Student: The target is a DUF2188 domain-containing protein from Phenylobacterium: MRTIEIVPAEGGWMVRSDAVENDLFFKSGASAESAAIRLAQGLADAGEHSDVQIYLRDGSLARRFTVPSIKRLEDVMALEMA

The starting binder is an antibody Fv: VH: EVQLQQSGPELVQPGASVKISCKTSGYPLTDFDMHWVKQSHGKSLEWIGGIDFYDGETSYKQSFKDKATLTVDKSSSTAYMELNSLTSEDSAVYYCATLQLGYWGQGTLVTVSA VL: DILLTQSPAILSVSPGERVSFSCRASQSVQGNIHWFQQRINGSPRLLIEYVPNSNSGIPSRFSGSGSGTDFTLTINSVESEDIADYYCQQSNEKFLTFGSGTKLEIK

A model of the two together, with the target as the first chain:
């Protein structure tokens, strides 16, 4: 399970995840959401579940949802051999 | 508590325009998209379009591109949808919704008199 | 545009029965299907987001399943308060699409 967070930052929003090397900065929350969903969908194609969390500027969790993996048996066996 | 409060019902004549408001409260939603949805009586939900509060960028379903105009006012945390050149086919309940459609307004009934 | 086909248009069941709602997409939407309940005179209420995840506060009798093009919403044991219209919705693309809906009636 990968975690993807959309968190406030000075002047914008940050997408943070253990699946990427660097945090991604966006000026709008909408752009950050779009990027987070695209990352989660890419992880799903690679056989990984993602937990997406959206935080507001007061620190509250506004939305949380999981993007499920799309796994085939063959893909799972290939990942285990890697 | 997150709330989306829409303006009240409208009874208008054909050819007129109407502007529906959707005020957000409970915490700042002005950094996220607002979506608008039409529902004619007894029919399914239909996505009209969306607007990014930050830069005002819009996307519209093609059939609504010349019918609806979406705007935002960040200072009042309010989104607007204007419907122009109204006909009886525009009579419907119109909803606003945000945060991946997790929060919905109460709906605004628009009735275009015959 | 991605078309979502819901069938049947009307489901009529007795209290306590298990019921399933079908949603089929015209192309793969992966797991980007959401389900909404709309009671008479009410706003849509999000039940299932990114199948199979339940929205906060949704009764455990509701569950979602499927991937790709074929999706199902299931009510394990129907209650009278479940009388409503049910819609699927896709978010696989920037332009959102709703299904035509299925009306649940209780005998």
């Amino acid at each position: 399970m990968r975690t993807i967070e959309i968190v406030p930052a000075e002047g914008g929003w940050m997408v943070r995840s253990d699946a990427v090397e660097n945090d991604l900065f966006f000026k709008s929350g909408a752009s950050a959401e779009s990027a987070a969903i695209r990352l989660a969908q890419g992880l799903a194609d690679a056989g990984e579940h993602s937990d997406v969390q959206i935080y507001l500027r007061d620190g509250s969790l506004a939305r949380r949802f999981t993007v499920p993996s799309i796994k085939r048996l063959e893909d799972v066996m290939a990942l285990e051999m890697a | 508590e997150v709330q989306l409060q829409q303006s009240g019902p409208e009874l208008v004549q054909p050819g007129a325009s109407v502007k529906i408001s959707c005020k957000t409260s409970g915490y700042p939603l002005t950094d996220f998209d607002m979506h608008w949805v039409k529902q004619s009586h007894g029919k399914s939900l239909e996505w009209i379009g969306g607007i990014d509060f930050y830069d005002g960028e819009t996307s519209y379903k093609q059939s609504f591109k010349d019918k609806a105009t979406l705007t935002v006012d960040k200072s009042s945390s309010t989104a607007y949808m204007e419907l122009n050149s109204l006909t009886s086919e525009d009579s419907a309940v119109y909803y606003c919704a945000t945060l991946q459609l997790g929060y919905w307004g109460q709906g605004t009934l628009v009735t275009v008199s015959a | 545009d991605i078309l979502l086909t819901q069938s049947p248009a009307i489901l009529s069941v007795s209290p306590g029965e298990r019921v399933s709602f079908s949603c089929r997409a015209s192309q793969s939407v992966q797991g980007n299907i959401h389900w909404f309940q709309q009671r008479i005179n009410g706003s849509p209420r999000l039940l299932i987001e990114y199948v199979p995840n339940s929205n906060s506060g949704i009764p455990s009798r509701f569950s979602g399943s499927g991937s790709g093009t074929d999706f199902t919403l299931t009510i394990n044991s129907v209650e009278s308060e479940d009388i409503a219209d049910y819609y699927c919705q896709q978010s696989n693309e920037k332009f959102l699409t709703f299904g035509s809906g299925t009306k649940l009636e209780i005998k």

Where do they meet?

Tutor: All structures and outcomes here are computed, with no experiment behind them. Binder residues carry HC or LC, for heavy or light chain, and are numbered sequentially along each; unprefixed residues are the target's.

The first two HC loops cover Trp13, Lys27 to Ala30, Ile54, Leu56 and Arg57, while the third reaches Glu33 and Arg63. The LC also meets Arg63 and follows that strand through Phe65 toward Pro68 and Ile70.

Student: What does HC G102W do?

Tutor: It ranks higher than the start and becomes the working design. HC Gly102, in the third loop, only grazes Arg63, whereas tryptophan rests against it. Having a side chain there probably helps cover arginine's long stem. HC Tyr27 also gains a hydrogen bond to the Arg57 backbone.

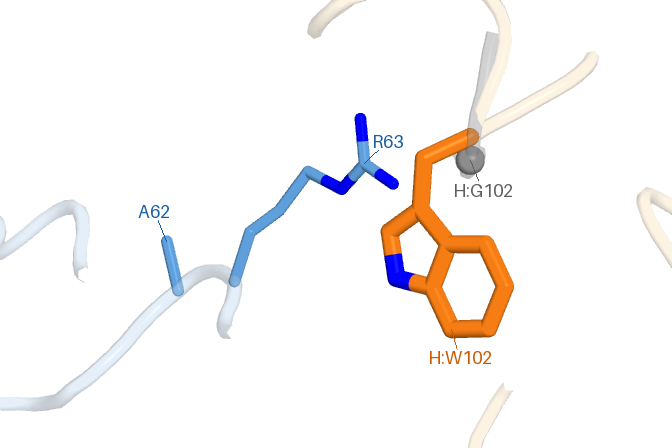
HC G102W beside Ala62 and Arg63, with the old side chain gray, the new one orange and target residues blue. These views use one predicted model apiece and draw its polar contacts as dashes; only those that persist from model to model count as bonds in the text.

Student: And LC N53S + L96K?

Tutor: This design is superior by the score, so both changes stay. LC Ser53 touches Thr66 and hydrogen-bonds to its backbone just as asparagine does, and neither residue at LC 96 makes a lasting target contact. The contacts don't explain the gain.

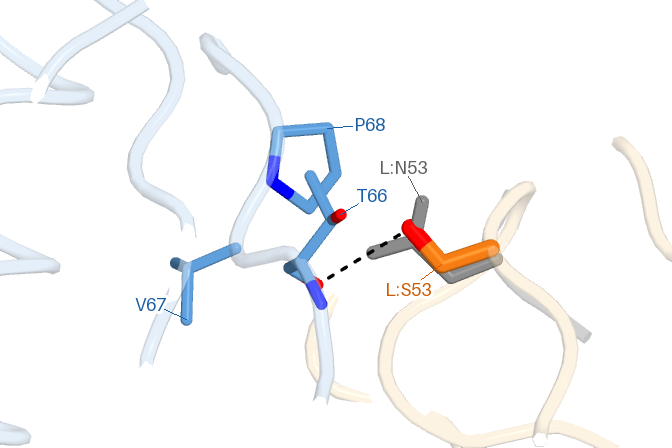
LC N53S near target Thr66, Val67 and Pro68.

Student: How does HC Y27F + F32I fare?

Tutor: It ranks far lower and is dropped. In the working design, HC Tyr27 meets Leu56 and Arg57, and HC Phe32 nestles among Trp13, Gly29 and Ile54. The variant cannot be placed reliably, so its contacts are unknown. Losing either the hydroxyl at HC 27 or the ring at HC 32 could matter.

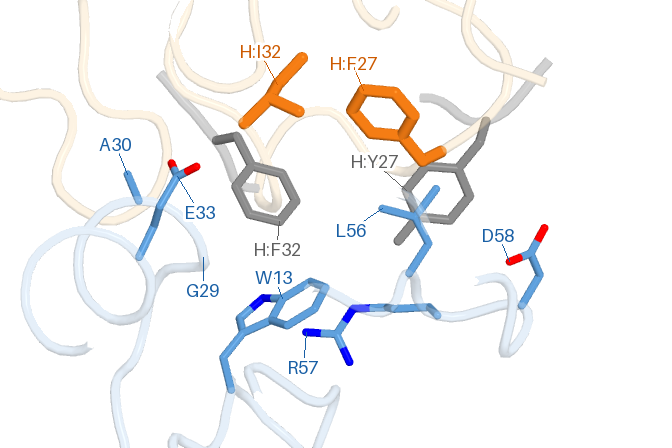
HC Y27F + F32I laid onto the earlier design's pose, near target Trp13, Gly29, Leu56 and Arg57.

Student: What about HC F32R + L99Y?

Tutor: The pair is far inferior by the score. HC Arg32 keeps Trp13 and Gly29 but trades Ile54 for Glu33. HC Tyr99 touches more of the target than leucine does, yet loses the backbone hydrogen bond to Arg63. A charge may suit the phenylalanine's partly nonpolar niche poorly, though either change could be responsible.

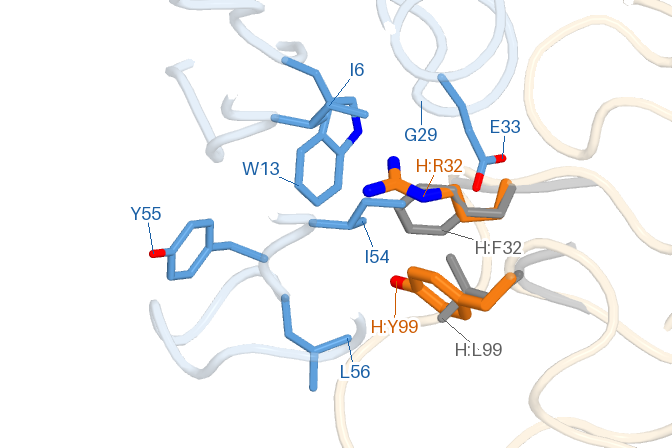
HC F32R + L99Y with target Trp13, Gly29, Glu33, Ile54 and Leu56.

Student: What comes of HC D33S + LC Q30G + LC G31N?

Tutor: The design ranks higher, and all three carry forward. The Ile70 contact passes from LC Gln30 to LC Asn31, which also hydrogen-bonds to the Pro68 backbone. HC Ser33 only brushes the target, but removes a negative charge near Glu33, and HC Gln100 regains a hydrogen bond to that glutamate. Either effect might help; neither is isolated.

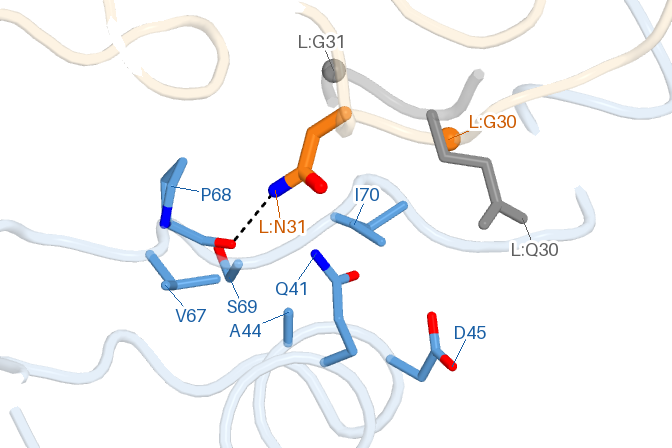
LC Q30G + G31N near target Gln41, Pro68 and Ile70.

Student: And HC F32V + LC Y50L + LC V51L?

Tutor: That ranks far below the working design, with no dependable placement on the target. It removes two rings: HC Phe32 from beside Trp13, and LC Tyr50 from Phe65, Val67 and Pro68. LC Val51 only skims Pro68, so the missing rings are the likelier cause.

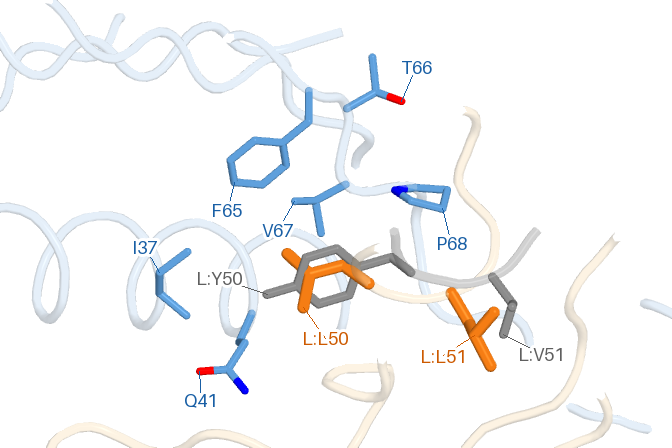
LC Y50L + V51L with target Phe65, Val67 and Pro68.

Student: What does LC Y50L do alone?

Tutor: It is inferior by the score, so tyrosine stays. Leucine makes only glancing contact with Ile37, Gln41 and Val67, and several HC contacts disappear, despite new LC hydrogen bonds. A broad ring seems to cover the nonpolar Phe65 and Val67 surface better than a branched chain.

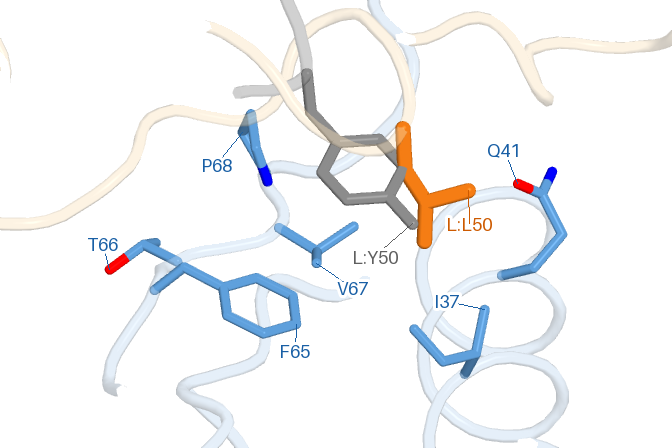
LC Y50L among target Ile37, Gln41, Phe65 and Val67.

Student: And HC L99Y by itself?

Tutor: It ranks lower. HC Leu99 lies against Ile54 and Arg63, with a backbone hydrogen bond to the latter. Tyrosine gives these up for faint contacts, and HC Gln100 loses its bond to Glu33. The ring may be too bulky to settle here.

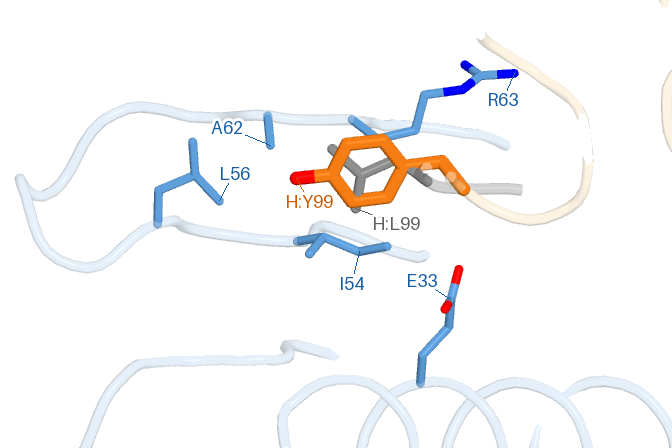
HC L99Y near target Glu33, Ile54 and Arg63.

Student: How about HC L99G + HC Y103W + LC S28P?

Tutor: It ranks about level, and the working design stands. HC Gly99 loses leucine's contacts, but HC Trp102 now reaches Ile54, and HC Trp103 leans on Arg63 where tyrosine only grazes Ala62. These neighbours plausibly compensate. LC 28 has no stable target contact either way.

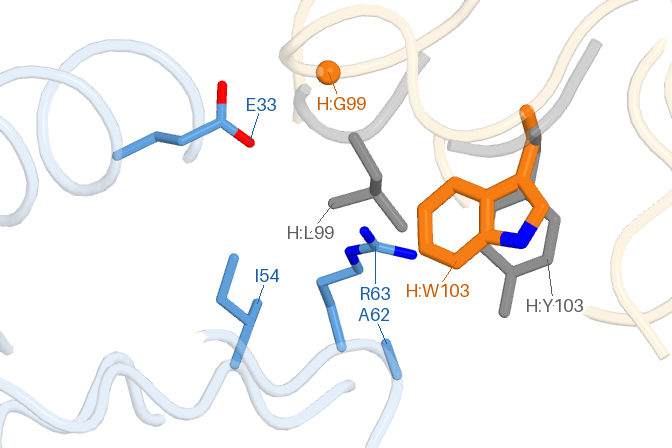
HC L99G + Y103W with target Glu33, Ile54, Ala62 and Arg63.

Student: Where does HC F32P + Q100S land?

Tutor: Far lower in the ranking, so neither change is kept. HC Pro32 loses phenylalanine's hold on Trp13 and Ile54 and merely brushes Gly29, Ala30 and Glu33. HC Ser100 lacks glutamine's hydrogen bond to Glu33, probably because it is too short. Proline may also distort the first loop, and the blame can't be divided.

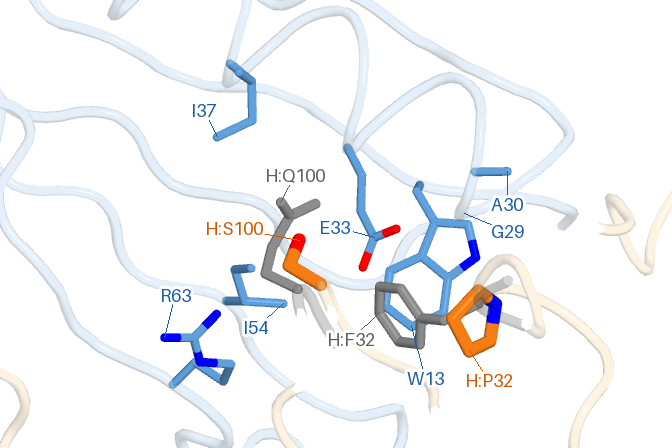
HC F32P + Q100S with target Trp13, Gly29, Glu33 and Ile54.

Student: What happens with HC Y27K + W102A?

Tutor: Superior by the score, it becomes the working design. HC Lys27 keeps tyrosine's contact with Leu56 and adds a salt bridge to Asp58: a hydrocarbon stem with a positive tip seems to suit a leucine beside an acid. HC Ala102 still rests on Arg63, suggesting that tryptophan's bulk is unnecessary. The two changes' contributions can't be separated.

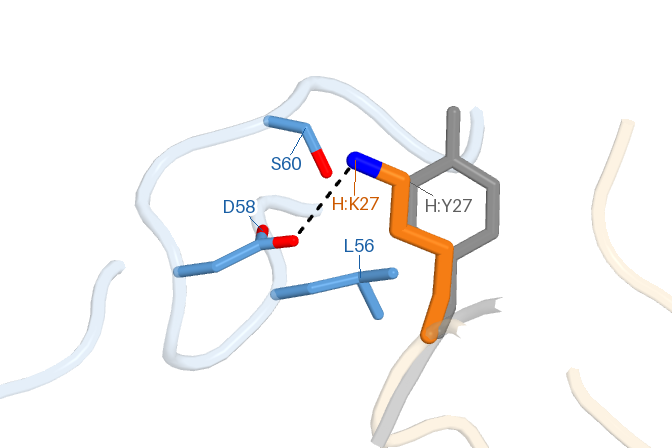
HC Y27K beside target Leu56, Asp58 and Ser60.

Student: What does HC D52Y do?

Tutor: It is far inferior by the score, and aspartate stays. HC Asp52, in the second loop, hydrogen-bonds to Ser28 and sits against Ala30. Tyrosine keeps only the Ala30 contact, and the third HC loop loses contacts with Ile54 and Glu33. This spot appears to need a short polar group, and a large ring may nudge the neighbouring loops out of place.

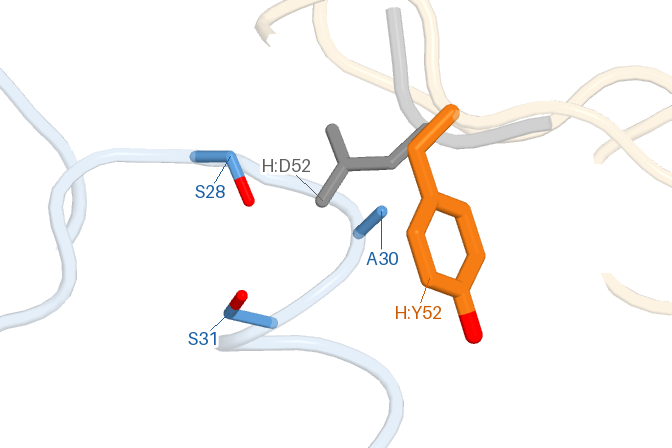
HC D52Y near target Ser28, Ala30 and Ser31.

Student: And LC P52S?

Tutor: This one ranks higher and is carried forward. LC Pro52, in the second loop, rests on Pro68, while serine has no persistent target contact. However, LC Asn31 now lies against Pro68 and gains a hydrogen bond to Gln41. The benefit may be indirect, with the loss of a rigid proline letting the adjacent loop settle, although HC contacts with Ile37 and Arg63 are lost.

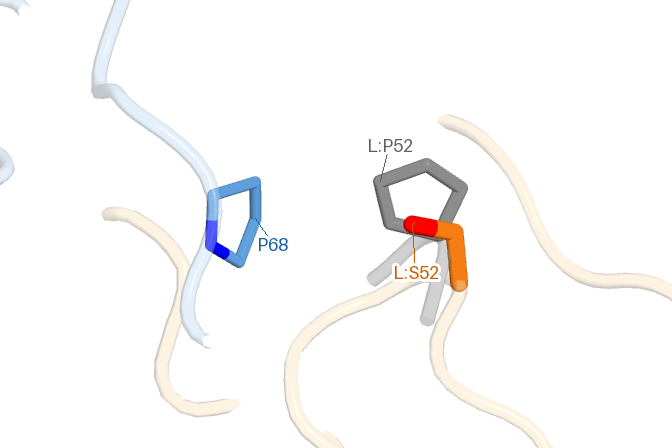
LC P52S beside target Pro68.

Student: How does HC Y54P + LC S53N turn out?

Tutor: It ranks far lower and is set aside. HC Tyr54 covers Lys27 and Ser28; proline reaches only Ser28, and nearby HC Asp52 loses its hydrogen bond to that serine. LC Asn53, the starting residue, makes the same Thr66 contacts as serine. That points toward the proline, though the reversion could contribute, since LC Ser53 is part of an earlier gain.

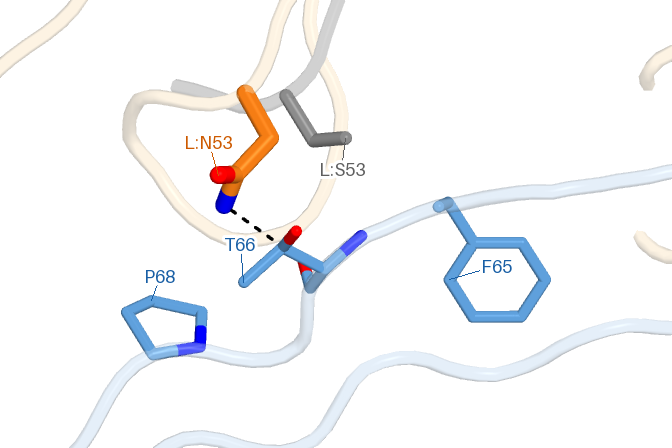
LC S53N near target Phe65, Thr66 and Pro68.

Student: What about LC E49W + Y50H?

Tutor: By the score it is far inferior, leaving the working design unchanged. LC Glu49, a framework residue, forms a salt bridge with Arg63 and touches Phe65. Tryptophan touches both but cannot pair with the charge. LC His50 keeps tyrosine's contacts with Phe65 and Val67, so the lost salt bridge is the likelier cause, though it is not isolated. HC Gln100 also loses its hydrogen bond to Glu33.

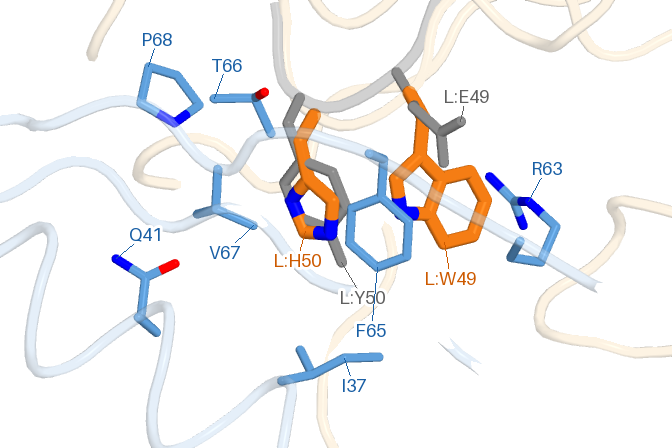
LC E49W + Y50H with target Arg63, Phe65 and Val67.

Student: Which design is best overall?

Tutor: The working design, which ranks far higher than the start and has a confidently predicted interface. It carries HC Y27K + D33S + G102A and LC Q30G + G31N + P52S + N53S + L96K: VH: EVQLQQSGPELVQPGASVKISCKTSGKPLTDFSMHWVKQSHGKSLEWIGGIDFYDGETSYKQSFKDKATLTVDKSSSTAYMELNSLTSEDSAVYYCATLQLAYWGQGTLVTVSA VL: DILLTQSPAILSVSPGERVSFSCRASQSVGNNIHWFQQRINGSPRLLIEYVSSSNSGIPSRFSGSGSGTDFTLTINSVESEDIADYYCQQSNEKFKTFGSGTKLEIK

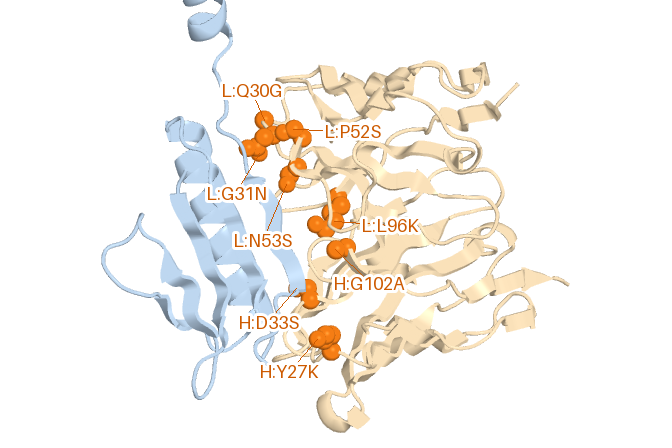
The whole final complex, with the target pale blue, the binder pale orange and side chains that differ from the start as orange spheres.

Student: So what does this target want from a binder?

Tutor: The predictions favor aromatic rings on two largely nonpolar patches: HC Phe32 against Trp13 and Ile54, and LC Tyr50 over Phe65 and Val67. They also favor keeping HC Tyr54 on Lys27 and Ser28, although the evidence for both HC rings comes from combined changes.

Around these, they favor matched polar partners: a long positive side chain at HC 27 for Asp58, an acid at LC 49 for Arg63, and hydrogen bonds from HC Asp52 to Ser28, HC Gln100 to Glu33, and LC Asn31 to Gln41 and the Pro68 backbone. Small residues suffice at HC 102 and LC 53, and serine outranks proline at LC 52.

The changes to avoid are tyrosine at HC 52 or HC 99 and leucine at LC 50, each of which ranks lower alone, and probably also proline at HC 32 or HC 54 and losing the charge at LC 49.